Engineer: A methionine sits on a strand in the middle of this site, with binder side chains gathered around it. It belongs to the target, a PqqD family protein from Eubacteriales, and the binder is a 92-residue miniprotein.

Target sequence: MNLEKIPQSKTLNWQVKGGYVLINALSGKLMMNETSSLIWRKIDGSLSIQEIIEEIFQEYKKDNTIKYIEEIVCEAIQDFIDKGLLILKEEDDLDGWLQYE

Starting binder sequence: NSSSSSSSLTFTIFISKRLADRFMRLIEEYAGDDVELEPEQDGDYVIIRIEDLNPENSEDYMIEIIIKALTEVRKGLPLGSDDVKSISFSVQ

How do they meet?

Analyst: The binder's second helix lies across target Lys17, Tyr20, Leu22 and that methionine, Met31. Its fourth strand pairs with the target's backbone at Lys29 and Met31, and the loop between them reaches the target's helices. All structures and binding changes here are computed predictions, with nothing measured at the bench.

Engineer: Each candidate is compared with the parent sequence, the best design so far. Take Leu79→Ile + Lys85→Leu. Binder Leu79 rests against target Thr35, Tyr60 and Ile72, while Lys85 grazes Asn33. Should this bind worse?

Analyst: No, it should bind better, and it becomes the parent sequence. Ile79 trades target Thr35 for Leu38, keeping Tyr60, Ile72 and a backbone hydrogen bond to Tyr68. Leu85 has no lasting contact. Isoleucine may suit this hydrophobic pocket, but neither mutation is tested alone.

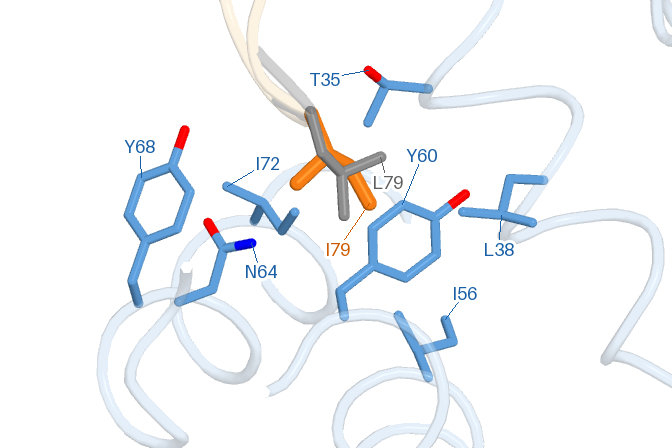
Leu79→Ile near target Thr35, Leu38, Tyr60 and Ile72, with the old side chain gray, the new one orange and target residues blue. Here and below, any dashes link polar atoms that lie close in one sampled model; the text goes by what most predictions agree on, which may be fewer bonds.

Engineer: Binder Ile67 lies against target Lys17, Tyr20 and Met31. Does Ile67→Trp push affinity up or down?

Analyst: Sharply down, in the prediction, and no reliable bound arrangement emerges. The indole is probably too large for the space between those residues.

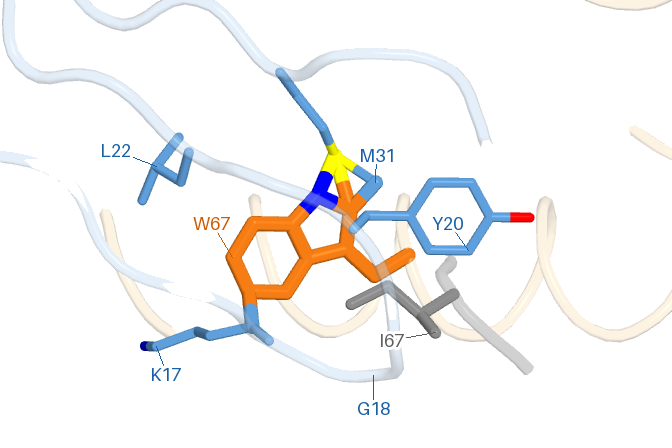
Ile67→Trp beside target Lys17, Tyr20 and Met31.

Engineer: Judge Ser88→Val + Phe89→Gln. Binder Ser88 brushes target Lys29, and Phe89 contacts Lys29 and Met31. Does binding drop?

Analyst: No, predicted binding holds about steady, so the parent sequence stays. Val88 remains peripheral. Gln89 loses target Met31 but keeps the Lys29 contact and backbone hydrogen bond. Strand pairing may cushion the loss of the ring, or valine, which favors strands, may compensate.

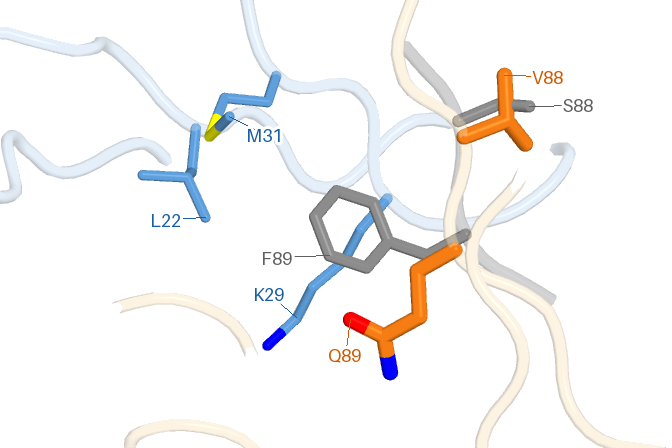
Ser88→Val + Phe89→Gln near target Leu22, Lys29 and Met31.

Engineer: Ile67→Gly + Val84→Trp alters that same isoleucine and a binder loop valine that touches and hydrogen-bonds to target Asn33. Describe the change in affinity.

Analyst: Predicted affinity falls steeply. Gly67 hardly reaches target Tyr20 and Met31. Trp84 meets Tyr20, Met32 and Asn33 but lacks the backbone hydrogen bond, and binder Phe89 leaves Met31. New contacts from binder Ile63 and Thr71 appear not to compensate. Glycine likely leaves a cavity and loosens the helix, though either mutation could be responsible.

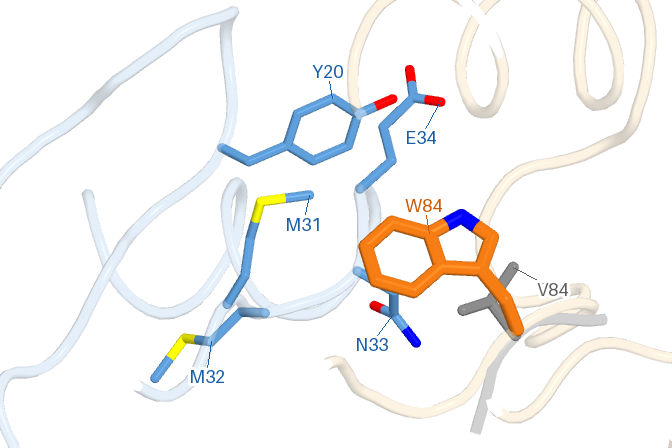
Val84→Trp with target Tyr20, Met32 and Asn33.

Engineer: Binder Asp60 forms a salt bridge with target Lys17. Is Asp60→Phe going to bind worse?

Analyst: Yes, it is expected to. The ring leans on Lys17, and binder Glu64 takes over the salt bridge. Apparently that arrangement is a poorer match for the lysine than a carboxylate at position 60.

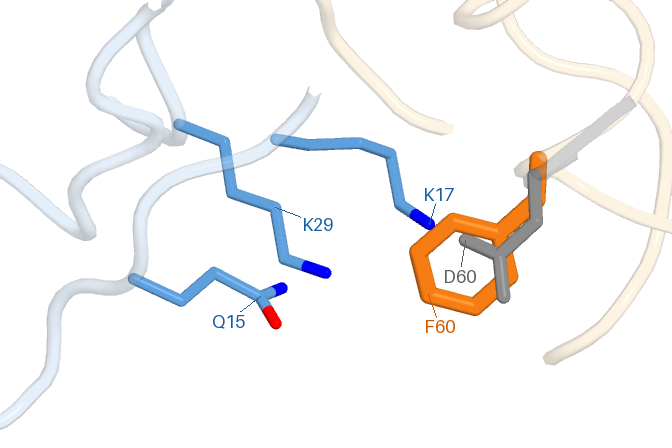
Asp60→Phe near target Gln15, Lys17 and Lys29.

Engineer: Binder Phe89 sits on target Lys29 and Met31. In deciding what to keep, should we expect Phe89→Trp to bind worse than the parent sequence?

Analyst: No, it should bind better, and it is carried forward. Trp89 keeps the backbone hydrogen bond and spans target Leu22, Lys29, Leu30 and Met31. The broader ring plausibly buries more of this largely nonpolar strand surface.

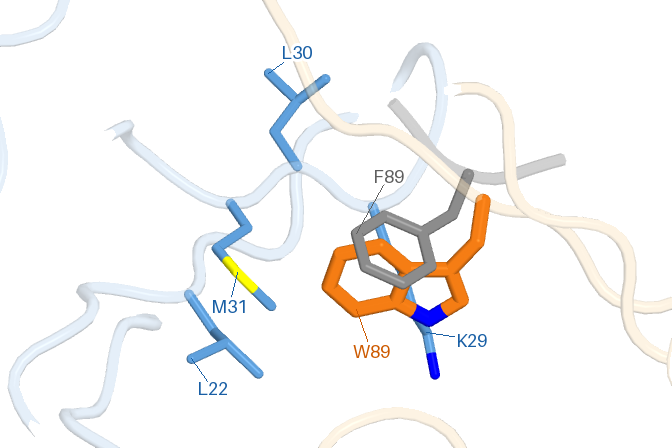
Phe89→Trp against target Leu22, Lys29, Leu30 and Met31.

Engineer: Binder Ser58 has no regular target contact, while Arg74 makes a salt bridge to target Glu34. Which way does Ser58→Thr + Arg74→Met move affinity?

Analyst: Up, as modelled, so both join the parent sequence. Thr58 stays off the target, and Met74 only skims Glu34. That salt bridge seems dispensable, but the contacts do not explain the gain or say which mutation supplies it.

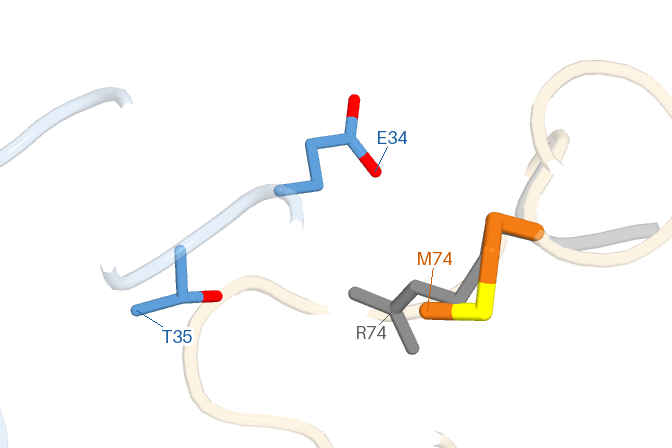
Arg74→Met near target Glu34 and Thr35.

Engineer: Judge Ile67→Tyr + Trp89→Leu, replacing both binder residues that flank target Met31 from those positions, the isoleucine also touching Lys17 and Tyr20, the tryptophan Leu22, Lys29 and Leu30. Does binding drop?

Analyst: Yes, predicted binding drops heavily. Tyr67 shifts to target Gly18 and Tyr20, and Leu89 retains only Lys29. Both lose Met31, which could explain the decline, though their shares cannot be separated.

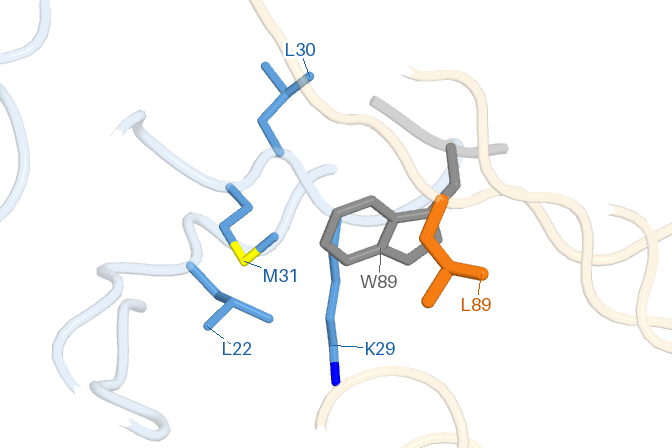
Trp89→Leu with target Leu22, Lys29, Leu30 and Met31.

Engineer: Binder Glu59 forms a salt bridge with target Lys29. What does Glu59→Ile do to affinity?

Analyst: Predicted affinity falls. Ile59 makes no consistent target contact, presumably because a short nonpolar side chain has nothing to offer the lysine's charged tip.

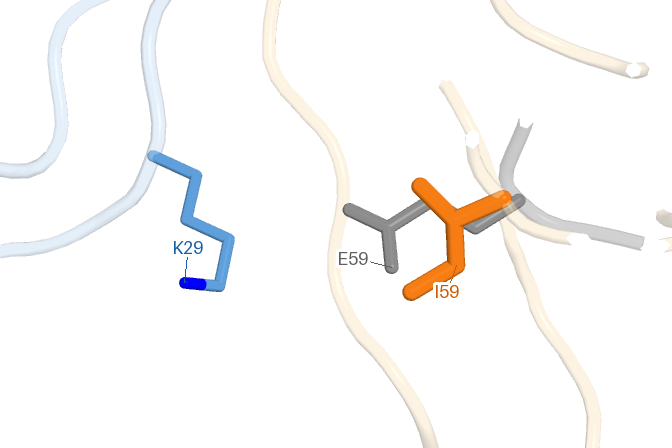
Glu59→Ile near target Lys29.

Engineer: Glu59→Arg puts a long, positive side chain in place of that same bridging glutamate. Is it going to bind worse?

Analyst: Yes, far worse by the prediction. Arg59 brings its charge close to target Lys29, so an attraction likely becomes a repulsion.

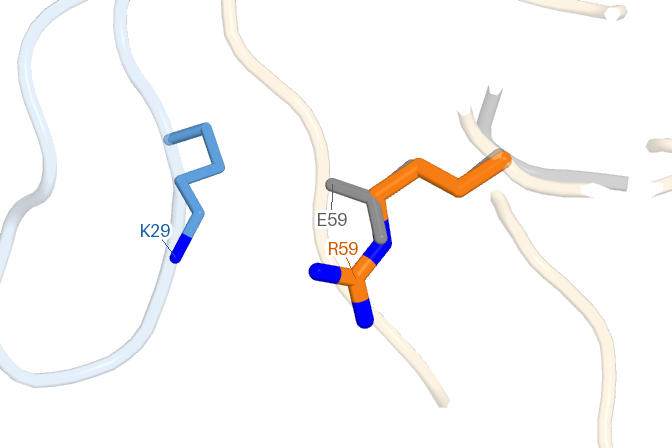
Glu59→Arg beside target Lys29.

Engineer: Binder Ile87 meets target Met31 through both its side chain and a backbone hydrogen bond. Should Ile87→Ala bind worse than the parent sequence?

Analyst: Yes, it should. Ala87 keeps both interactions, but binder Trp89 loses target Leu22. Isoleucine's extra bulk may fill space over the methionine and support the neighboring packing.

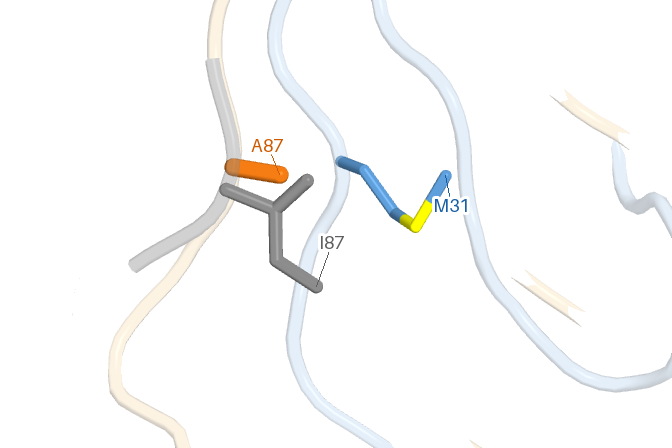
Ile87→Ala against target Met31.

Engineer: Binder Glu64 lightly touches target Lys17, and Ile67 sits among Lys17, Tyr20 and Met31. Does Glu64→Gly + Ile67→Phe send affinity up or down?

Analyst: Predicted affinity goes far down, and the binder has no dependable placement. Crowding by the ring would agree with the Trp67 result, although glycine could also weaken the helix.

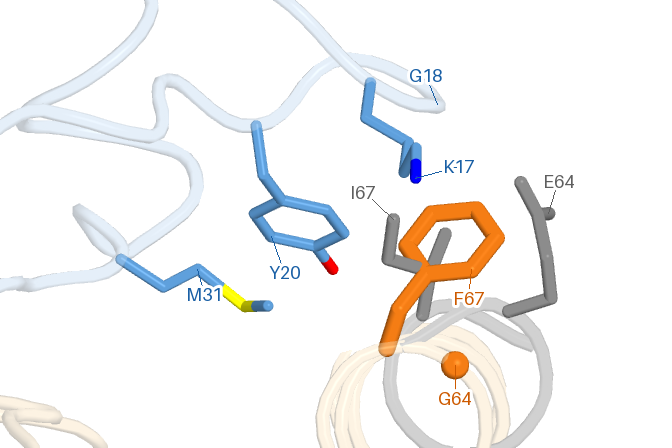
Glu64→Gly + Ile67→Phe near target Lys17, Gly18, Tyr20 and Met31.

Engineer: Judge Ile63→Tyr + Ile79→Asn. Binder Ile63 contacts target Leu22, and Ile79 nestles among Leu38, Tyr60 and Ile72. Does binding drop?

Analyst: Yes, computed binding drops greatly, with no convincing complex to inspect. Asparagine would put a polar amide in a hydrophobic pocket, and tyrosine might crowd target Leu22. Either could be enough.

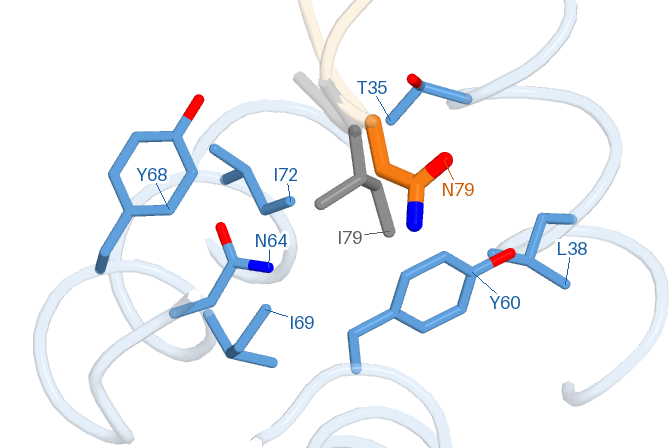
Ile79→Asn laid onto the earlier design's pose, among target Leu38, Tyr60, Tyr68 and Ile72.

Engineer: Glu59→Gln + Ile67→Phe changes the binder's salt-bridge partner for target Lys29 and the isoleucine on Lys17, Tyr20 and Met31. Describe the effect.

Analyst: Predicted affinity falls a long way, and the docking is again uncertain. Glutamine lacks the charge, and phenylalanine may not fit. Both Phe67 candidates fare badly, which casts suspicion on the ring without isolating it.

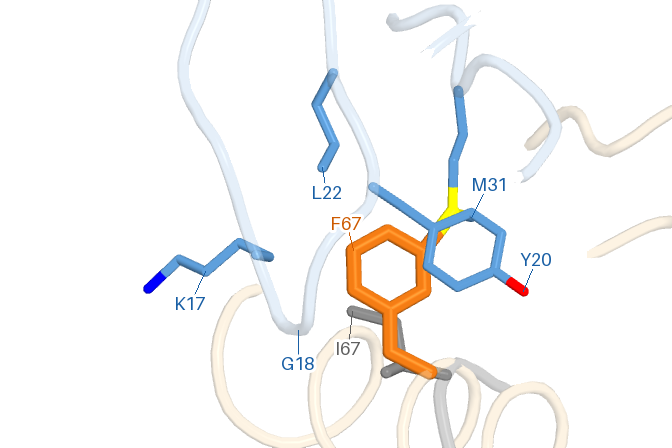
Ile67→Phe among target Lys17, Tyr20, Leu22 and Met31.

Engineer: Binder Val84 touches target Asn33 and hydrogen-bonds to it through the backbone. Will Val84→Tyr bind worse?

Analyst: Yes, that is the prediction. Tyr84 still touches Asn33, but the hydrogen bond disappears, as it does in the Trp84 candidate. A large ring may pull the loop out of position.

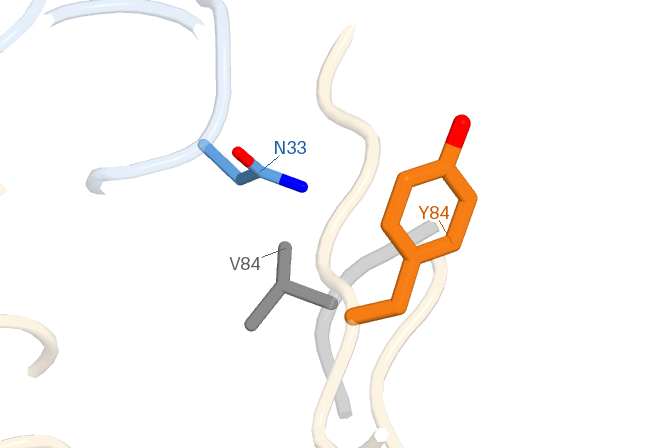
Val84→Tyr beside target Asn33.

Engineer: Binder Asp60 pairs with target Lys17, and Leu70 lies on Tyr20. Should Asp60→Ala + Leu70→Phe bind worse than the parent sequence?

Analyst: Yes, weaker binding is expected. Ala60 gives up the salt bridge. Phe70 reaches target Tyr20 and Asn33, and binder Thr71 gains a hydrogen bond to Tyr20, but Ile79 loses Leu38 and Val84 stops packing against Asn33. The missing charge, a displaced loop, or both may be the cause.

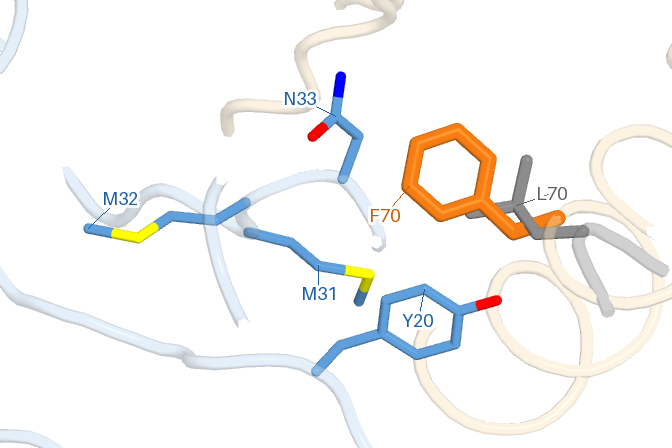
Leu70→Phe near target Tyr20, Met31 and Asn33.

Engineer: Glu59→Asp shortens the binder acid that bridges to target Lys29. Does affinity go up or down?

Analyst: Down, in the prediction, although the salt bridge survives. The contacts alone do not account for that. Glutamate's extra methylene may allow better geometry, and aspartate is generally less comfortable in a helix.

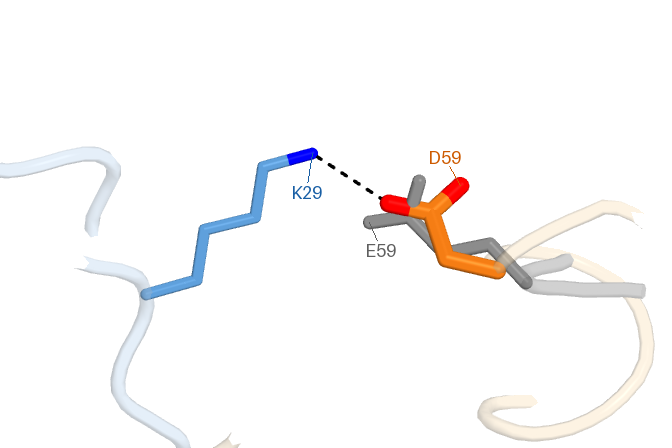
Glu59→Asp with target Lys29.

Engineer: Judge Glu59→Tyr, an aromatic replacement for that partner of target Lys29. Does binding drop?

Analyst: Yes, predicted binding drops sharply. Tyr59 loses the salt bridge and only brushes target Leu22, while binder Ile63 picks up Met31. Lost charge plus awkward bulk might explain why it fares worse than isoleucine.

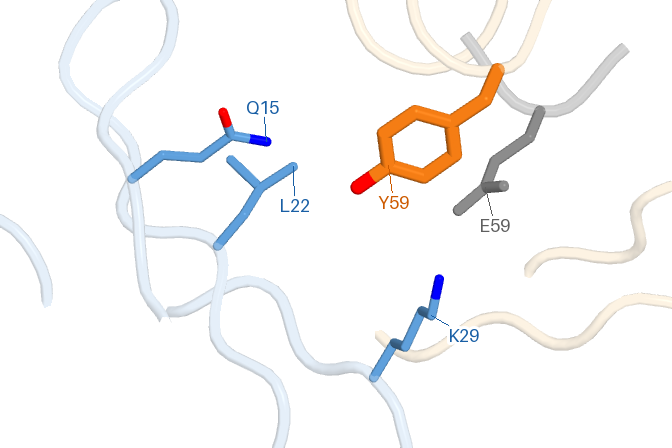
Glu59→Tyr near target Gln15, Leu22 and Lys29.

Engineer: Binder Ser88 skims target Lys29 and Leu30, and Trp89 covers both, along with Leu22 and Met31. Describe the effect of Ser88→Asp + Trp89→Phe.

Analyst: Predicted affinity falls substantially. Phe89 keeps the other three but loses target Leu30, and Asp88 forms no salt bridge with Lys29. Undoing the tryptophan gain probably contributes, and aspartate, a poor strand former, may add to the damage.

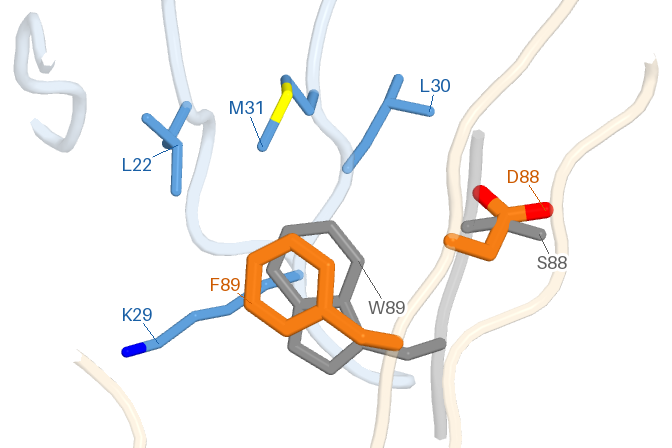
Ser88→Asp + Trp89→Phe near target Leu22, Lys29, Leu30 and Met31.

Engineer: Which design comes out best overall?

Analyst: The one carrying Ser58→Thr + Arg74→Met + Leu79→Ile + Lys85→Leu + Phe89→Trp. It is predicted to bind far better than the starting design, with a confidently modelled interface.

Final binder sequence: NSSSSSSSLTFTIFISKRLADRFMRLIEEYAGDDVELEPEQDGDYVIIRIEDLNPENTEDYMIEIIIKALTEVMKGLPIGSDDVLSISWSVQ

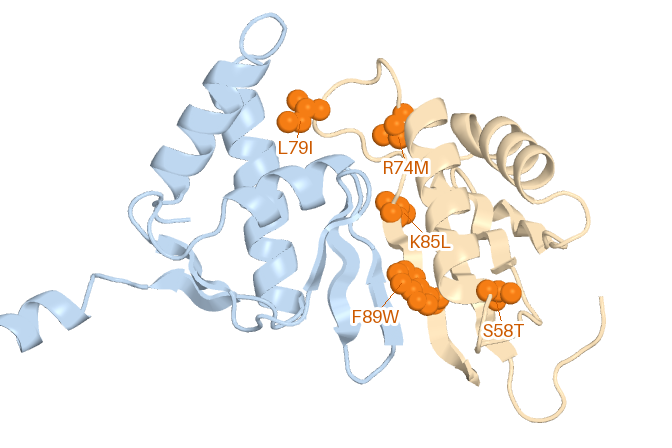
The whole final complex, with the target pale blue, the binder pale orange and the side chains that differ from the start as orange spheres.

Engineer: So what does this target want from a binder?

Analyst: The predictions favor a closely fitted hydrophobic center over target Tyr20, Leu22 and Met31. The binder's helix supplies Ile63, Ile66, Ile67 and Leu70, with a medium aliphatic side chain preferred at 67. Its strand pairs with the target's backbone, with isoleucine ahead of alanine at 87 and tryptophan ahead of phenylalanine at 89. In the loop, Ile79 occupies the pocket of target Leu38, Tyr60 and Ile72, while compact Val84 keeps its backbone hydrogen bond to Asn33.

At the rim, they favor acids facing the target's lysines: glutamate specifically at 59 for Lys29, and aspartate at 60 for Lys17. The salt bridge to target Glu34 appears optional. They argue against positive charge or an aromatic at 59, large rings at 67 or 84, and shrinking 87. Glycine at 67, tyrosine at 63 and a polar residue at 79 also look risky, though those appear only alongside other mutations.